# A nanobody against the anti-sigma factor antagonist from Clostridia

Target, the anti-sigma factor antagonist: MSGELNIKEENLGDSIEVYLDGEVDIYTSQRLKDKLYGIIEKNQLDLRINCRDLSYIDSTGLGIFVGALKKAKQNGKSIYISELKENIKKLFMITGLDKLFIIEE

Starting nanobody: QVQLQESGGGLVEAGGSLRLSCLGSGLGFKLEAMGWFRQAPGKEREFVASIILPGGFTNYADSVKGRFTISRDNAKNTVYLQMSSLKPEDTAVYYCAGASKSLRSVWGQGTQVTVSS

Here is the predicted structure of the unmutated complex.
């Protein structure tokens, strides 16, 4: 049975866009971590994470986002997060992550 | 009905310490994250500190880094904010906020911290 997270990557030339489809939890988190960290280590581009189809994220997933941001900042780059569902956006606000990531609609 | 209740506020001299507590209660109580915010008179509410549960990742506003520590006691459903080296500019009403697994947010009623010079 495949995991409940599909990750699609697209090179936009000046940035890498990643589309998350499904759920980020303990069962899918390693795949997300390997993908995001790999992109950041391989590229000197800003990372854009489109969350339109992201239905759920738990504390493990938030930790992976934070780890990715730390890696990106080591190279002077930022992470943009777009199309967050309202309940997930509130989770970012409660944790103060909305001030660390660049949140777009 | 998840509820959050702050305690531990009060009057303290500059340079002093206080520990704020945020007690969570209610049916279905499992929080993914908890945070502390504060609002001084005439100012917007601002982020102070947060903890992502259960992984334990903490985040702090620059103005409090090195002086404040957020922690939790899962057995008591309580999150703490240990405040040290307090300054008059830390005077504010402090609110705790949390997000559940259903990603609903909840806020406490606030506790006053006053730091005298």
């Amino acid at each position: 049975m495949s995991g409940e997270l599909n990750i699609k990557e697209e090179n936009l030339g000046d940035s890498i866009e990643v589309y998350l489809d499904g759920e980020v939890d303990i069962y899918t988190s390693q795949r997300l971590k390997d993908k995001l960290y790999g992109i950041i280590e391989k590229n000197q581009l800003d990372l854009r994470i489109n969350c339109r189809d992201l239905s759920y994220i738990d504390s493990t997933g938030l930790g992976i986002f934070v780890g990715a941001l730390k890696k990106a900042k080591q190279n002077g780059k930022s992470i943009y997060i777009s199309e967050l569902k309202e309940n997930i956006k509130k989770l970012f606000m409660i944790t103060g992550l909305d001030k660390l990531f660049i949140i777009e609609e | 009905q998840v509820q959050l209740q702050e305690s531990g506020g009060g009057l303290v001299e500059a340079g002093g310490s206080l520990r704020l507590s945020c007690l969570g209660s209610g049916l279905g109580f499992k929080l993914e994250a908890m945070g502390w915010f504060r609002q001084a008179p005439g100012k917007e509410r601002e982020f102070v500190a947060s903890i992502i549960l259960p992984g334990g990742f903490t985040n702090y506003a620059d103005s409090v880094k090195g002086r404040f520590t957020i922690s939790r006691d899962n057995a008591k459903n309580t999150v703490y904010l240990q405040m040290s080296s307090l300054k008059p500019e830390d005077t504010a009403v402090y609110y705790c906020a949390g997000a559940s697994k259903s990603l609903r947010s909840v806020w406490g009623q606030g506790t006053q911290v006053t730091v005298s010079s």

Every structure and change in binding described here was computed, not measured.

## CDR1 position 32 and the neighbouring loops

When E32I was introduced into the binder's CDR1, the prediction was much tighter binding. The glutamate had hydrogen-bonded to the backbone of target S59, whereas isoleucine lay against target L91. A nonpolar side chain probably suited that leucine better than a charge, which is costly to bury. Binder L103 and W107 lost contact with target I88 and I94, respectively, but the mutant still became the working design.

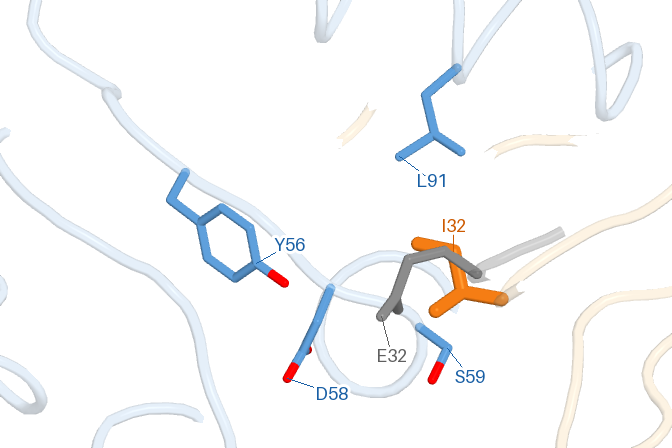
E32I beside target Y56, D58, S59 and L91, with the old side chain in gray, the new one in orange and target residues in blue. Each close-up shows one of several predicted models, with close polar atoms joined by dashes; only those that persist from model to model count as bonds in the text.

The predicted verdict on I32Y was greatly reduced binding. Isoleucine had rested on target L91, but the tyrosine mutant could not be placed reliably on the target. Its large ring may have been too bulky for the space, and I32 stayed.

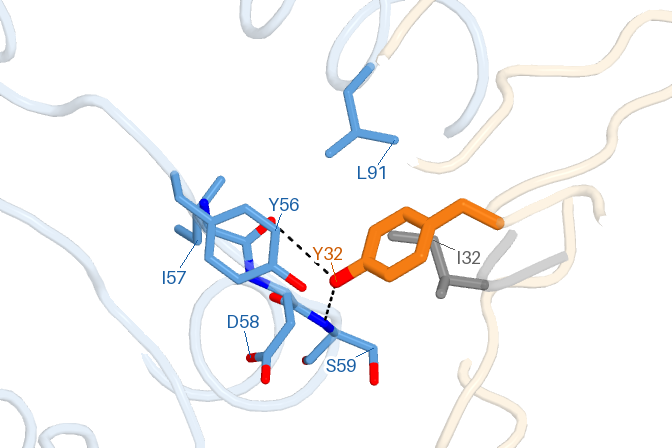
I32Y near target Y56, D58, S59 and L91.

The G55V/A99V/S102R mutant was expected to bind more strongly than the working design. In CDR3, A99 had only grazed target L91 and I94; valine settled against both, and binder W107 regained its contact with target I94. Binder positions 55 and 102 made no lasting contact before or after. Better hydrophobic filling by V99 was thus a plausible explanation, though it was never tested alone. All three substitutions were carried forward.

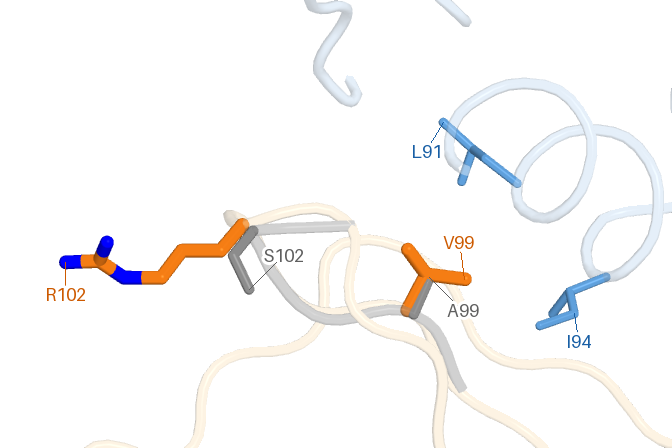
A99V and S102R, with target L91 and I94.

Introducing I32L/L53Q/L103F, one substitution in each CDR, gave much looser predicted binding. L32 kept isoleucine's contact with target L91 but lost the one it had by now formed with target D58. Q53 preserved a backbone hydrogen bond to target S59, and F103 added target I88 and L91 to leucine's partners, Y56 and N87. Elsewhere, binder A97 left target I94, and binder K101 lost its backbone hydrogen bond to target Y56. The phenyl ring may have displaced CDR3, but no single substitution could be blamed, and none was kept.

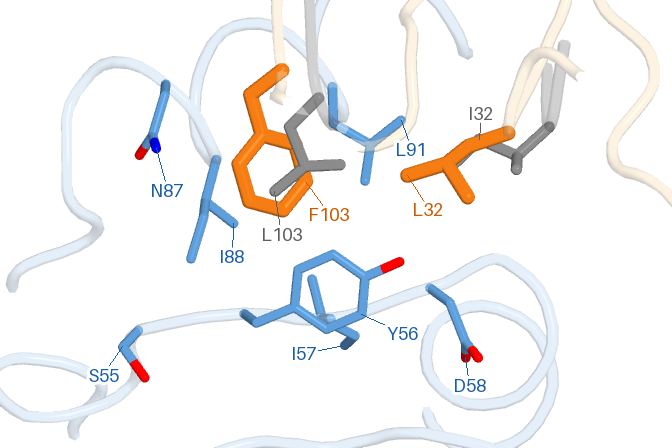
L103F and I32L among target Y56, D58, N87, I88 and L91.

## CDR3 and the base of CDR2

For K101M in CDR3, the computed verdict was essentially unchanged binding. The hydrogen bond to target Y56 came from the binder's backbone, so methionine made it too, which suggested that lysine's charge mattered little. Binder W107 slipped off target I94 at no evident cost. The working design kept K101.

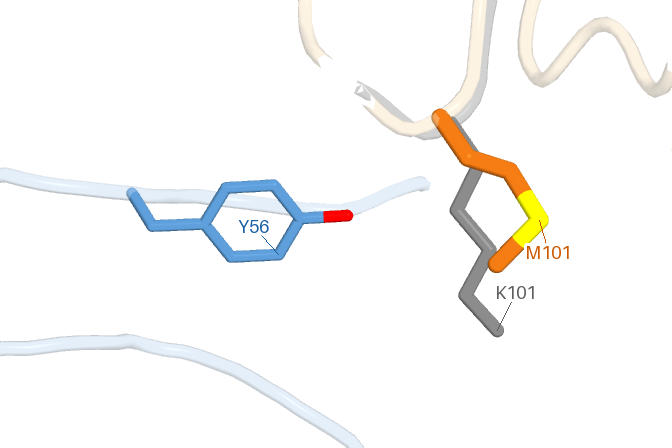
K101M next to target Y56.

With S50R in CDR2, binding was expected to be far weaker than the working design's. Serine had nestled against target T95 and hydrogen-bonded to its backbone, while the mutant yielded no trustworthy complex. A long, charged arginine probably could not fit where a small hydroxyl had, and it was discarded.

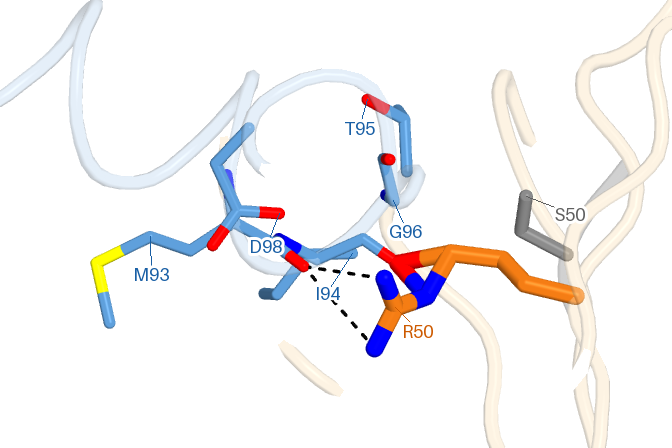
S50R facing target M93, I94, T95, G96 and D98.

Once L103A was introduced into CDR3, modelled binding became much looser. Leucine had leaned on target Y56 and N87. Alanine touched target N87 and L91 and made a backbone hydrogen bond to target K90. Binder K101 now lay against target Y56 but lost its hydrogen bond there, and binder I52 and A97 parted from target L62 and I94, respectively. Such scattered changes suggested that leucine's bulk helped seat the whole binder. L103 was retained.

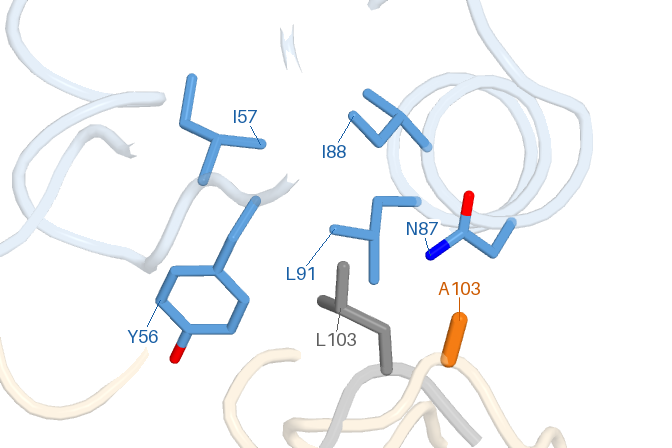
L103A with target Y56, N87, I88 and L91.

The verdict on G35D/S50N/S105A was a sharp reduction in predicted binding. Beforehand, binder G35 had skimmed target I94, binder S105 had skimmed target K90 and I94, and binder S50 had bonded to target T95. Afterwards there was no dependable arrangement to inspect, so this mutant alone could not show which substitution was responsible. It was set aside.

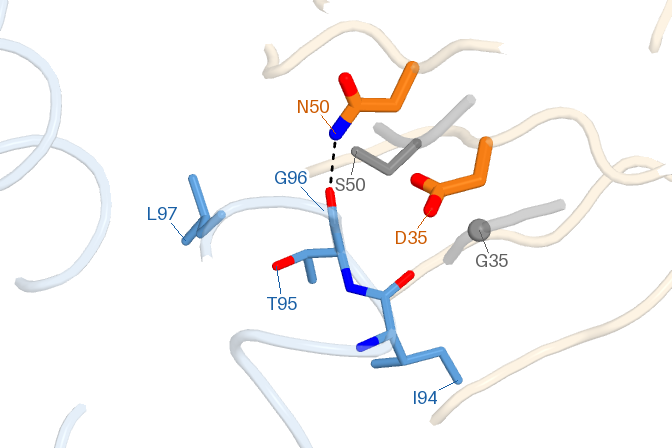
S50N and G35D near target I94, T95, G96 and L97.

S50N by itself was expected to bind far more weakly than the working design. Serine's hydrogen bond to target T95 again gave way to an uncertain complex, so this substitution was enough to account for the triple mutant's loss, without clearing the other two. Asparagine can also form hydrogen bonds; taken with arginine, it pointed to a need for serine's size and geometry. S50 stayed.

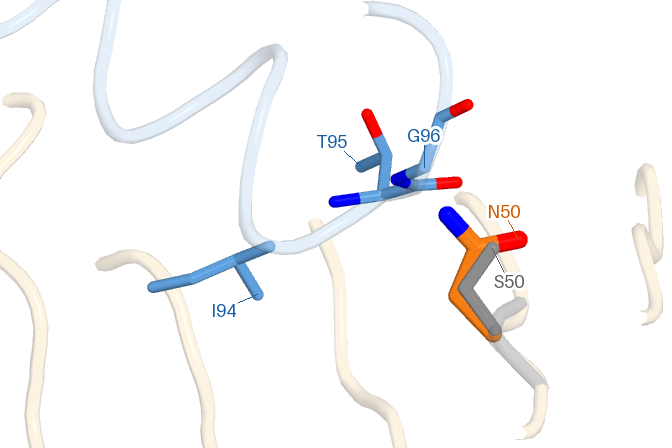
S50N overlaid on the earlier design's pose, with target I94, T95 and G96.

## Side chains along CDR1 and CDR2

Putting I52Y into CDR2 led to much looser computed binding. Isoleucine had sat against S59 and L62 on a target helix, but no convincing placement emerged with tyrosine. As at binder position 32, a rigid ring was probably too much to accommodate, and the substitution was dropped.

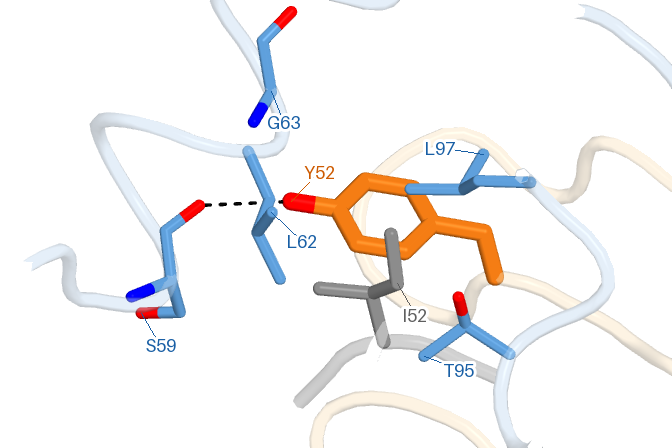
I52Y beside target S59, L62, G63, T95 and L97.

On I32V, the predicted verdict was reduced binding. Valine, one carbon smaller, touched target S59 in place of D58 and L91. The loss was milder than with tyrosine, and together they suggested that isoleucine was long enough to reach target L91 without crowding the site. I32 remained.

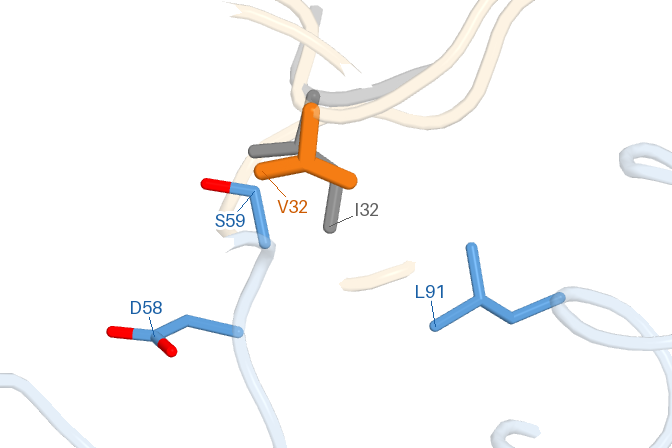
I32V with target D58, S59 and L91.

For G35T in CDR1, expected binding fell far below the working design's. Where glycine had just brushed target I94, threonine hydrogen-bonded to its backbone, and binder I32 and N59 picked up target S59 and L100, respectively. However, the hydrogen bonds from binder N59 to target T95 and from binder K101 to target Y56 disappeared. Adding a side chain probably shifted the binder, at a cost that the new bond could not repay. G35 was kept.

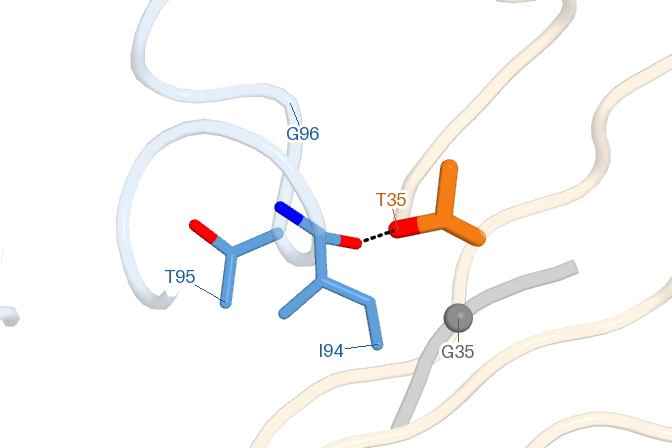
G35T near target I94, T95 and G96.

## The loops around target S59, Y56 and I94

When K30S/L53S/K101R was introduced, predicted binding held about steady. Binder position 30 had no persistent contact in either form, while positions 53 and 101 kept their backbone hydrogen bonds to target S59 and Y56. Bonds made by the main chain often tolerate a new side chain, which probably explained the result. Binder I52 gained a contact with target T95, but the working design stood.

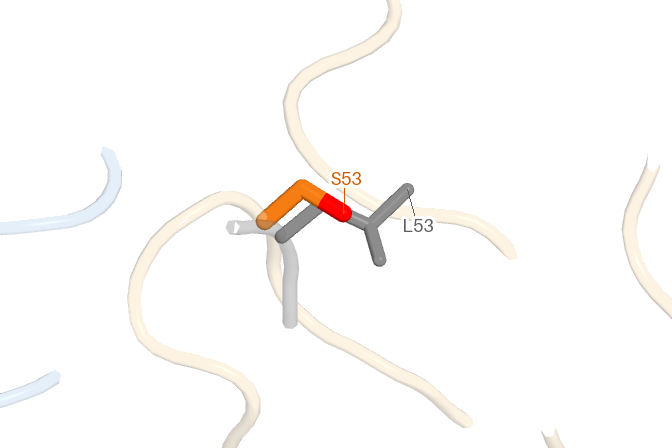
L53S, with no target residue near enough to be drawn.

The modelled verdict on I52M/L53I/S105P was roughly unchanged binding. M52 kept target L62 and exchanged target S59 for L97, while I53 preserved the backbone bond to target S59. P105 firmed up serine's faint contact with target K90, and binder V55 reached target S59. Flexible methionine may have fitted where tyrosine had not, although gains and losses among the three could have cancelled. None was adopted.

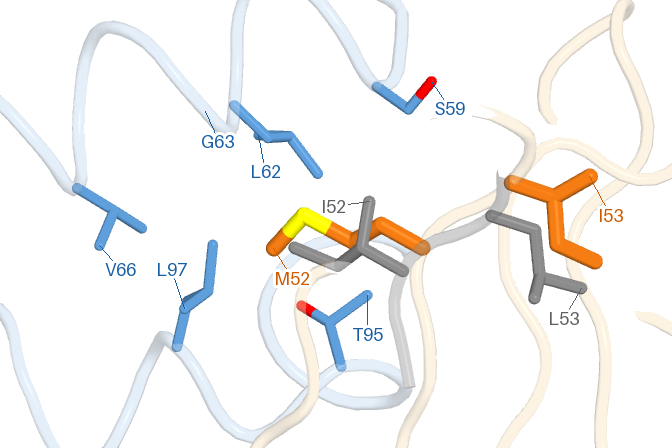
I52M and L53I with target S59, L62, V66 and L97.

K101R alone was expected to bind on a par with the working design. The backbone bond to target Y56 persisted, as it had with methionine, again suggesting that this side chain contributed little. Lysine stayed.

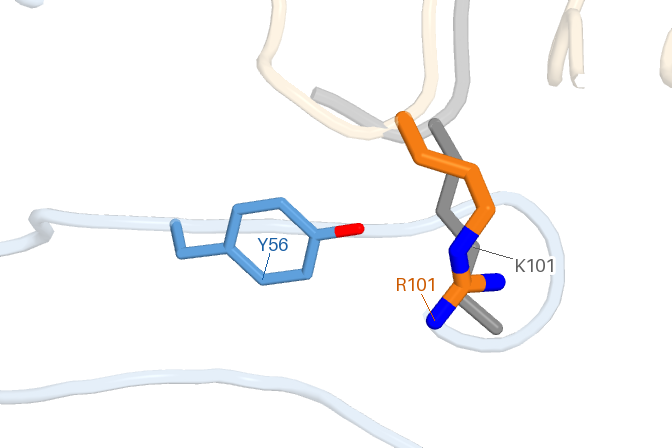
K101R next to target Y56.

Introducing P54K into CDR2 brought tighter predicted binding. Proline had lightly touched target S59, and lysine touched target S59 and T60 just as lightly. Binder F57 gained a contact with target L100, while binder L53 lost its backbone bond to target S59. Lysine's own contacts did not explain the gain; removing proline's constraint may have let the loop settle differently. This mutant became the working design.

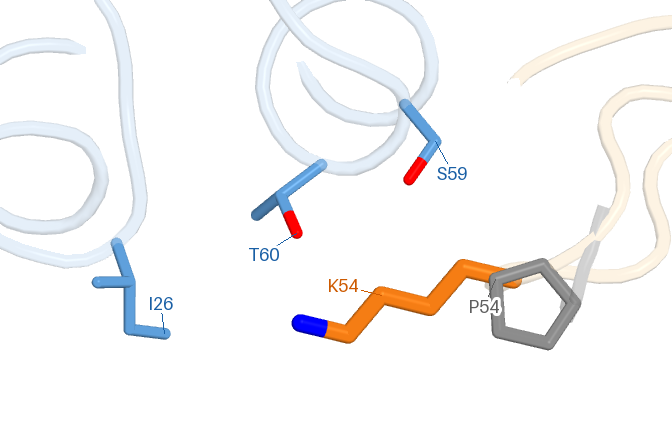
P54K near target I26, S59 and T60.

The computed verdict on V55S, also in CDR2, was reduced binding. Valine had grazed target S59, T60 and G63, whereas serine held no consistent contact. Binder I32 also lost target D58, and binder F57 lost target L100. Valine may have helped position the loop despite its light touch, and it was retained.

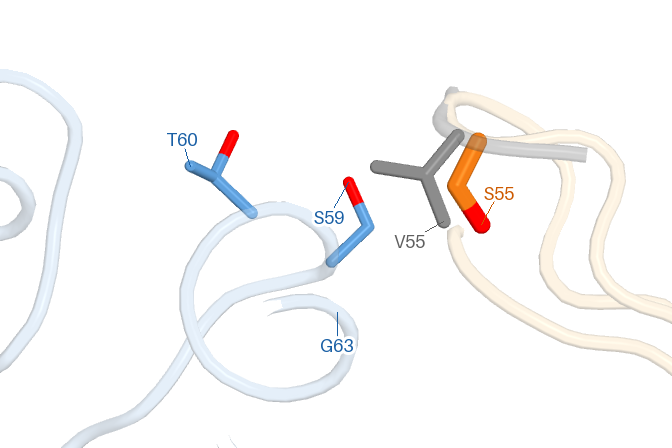
V55S beside target S59, T60 and G63.

With G35D on its own in CDR1, binding was expected to be far weaker than the working design's. Glycine had made only faint contact with target I94, and the aspartate mutant found no reliable position on the target. Since uncharged threonine had also fared badly here, there was probably little room for a side chain, and burying aspartate's charge may have added to the cost. The working design kept G35.

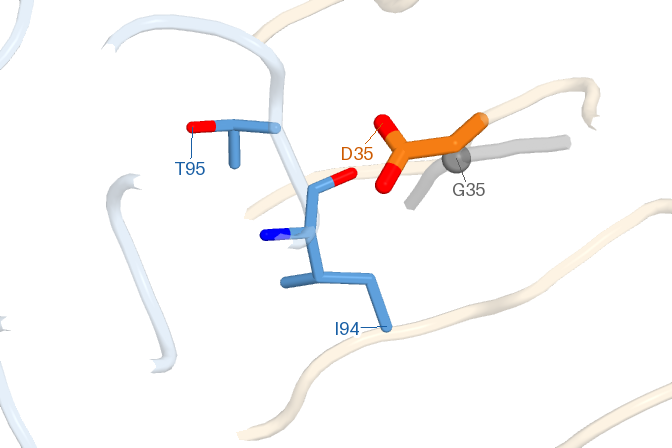
G35D next to target I94 and T95.

## The whole interface

The best design overall carried E32I/P54K/G55V/A99V/S102R. Its interface was modelled with confidence, and it was predicted to bind far better than the starting nanobody.

Its sequence: QVQLQESGGGLVEAGGSLRLSCLGSGLGFKLIAMGWFRQAPGKEREFVASIILKVGFTNYADSVKGRFTISRDNAKNTVYLQMSSLKPEDTAVYYCAGVSKRLRSVWGQGTQVTVSS

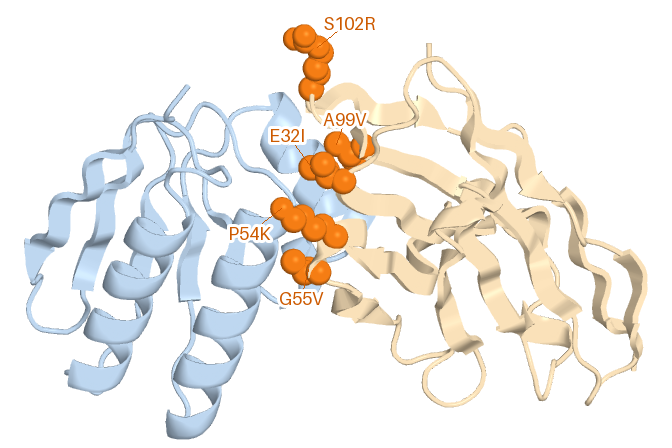
The final complex, with the target in pale blue, the binder in pale orange and the side chains changed from the start as orange spheres.

The predictions favored nonpolar side chains of well-matched size over target L91 and I94. Binder I32 and V99 covered the leucine, while binder F37, A97, V99 and W107 surrounded the isoleucine. Next to this patch, target T95 and G96 offered backbone hydrogen bonds, taken up by the binder's small polar S50 and its N59, and a surface for binder F47. Aliphatic side chains suited binder position 52, against target S59 and L62, and position 103, against target Y56 and N87. The ring of binder F57 covered target V66 and L100.

In CDR2, the predictions preferred lysine to proline at 54 and valine to serine at 55. Binder position 101, which bonded through its backbone, tolerated change, as position 53 appeared to in some combinations. The choices to avoid in the binder were glutamate at 32, tyrosine at 32 or 52, shortening I32 or L103, and enlarging G35 or S50. New contacts did not assure tighter predicted binding when established ones were lost along the way.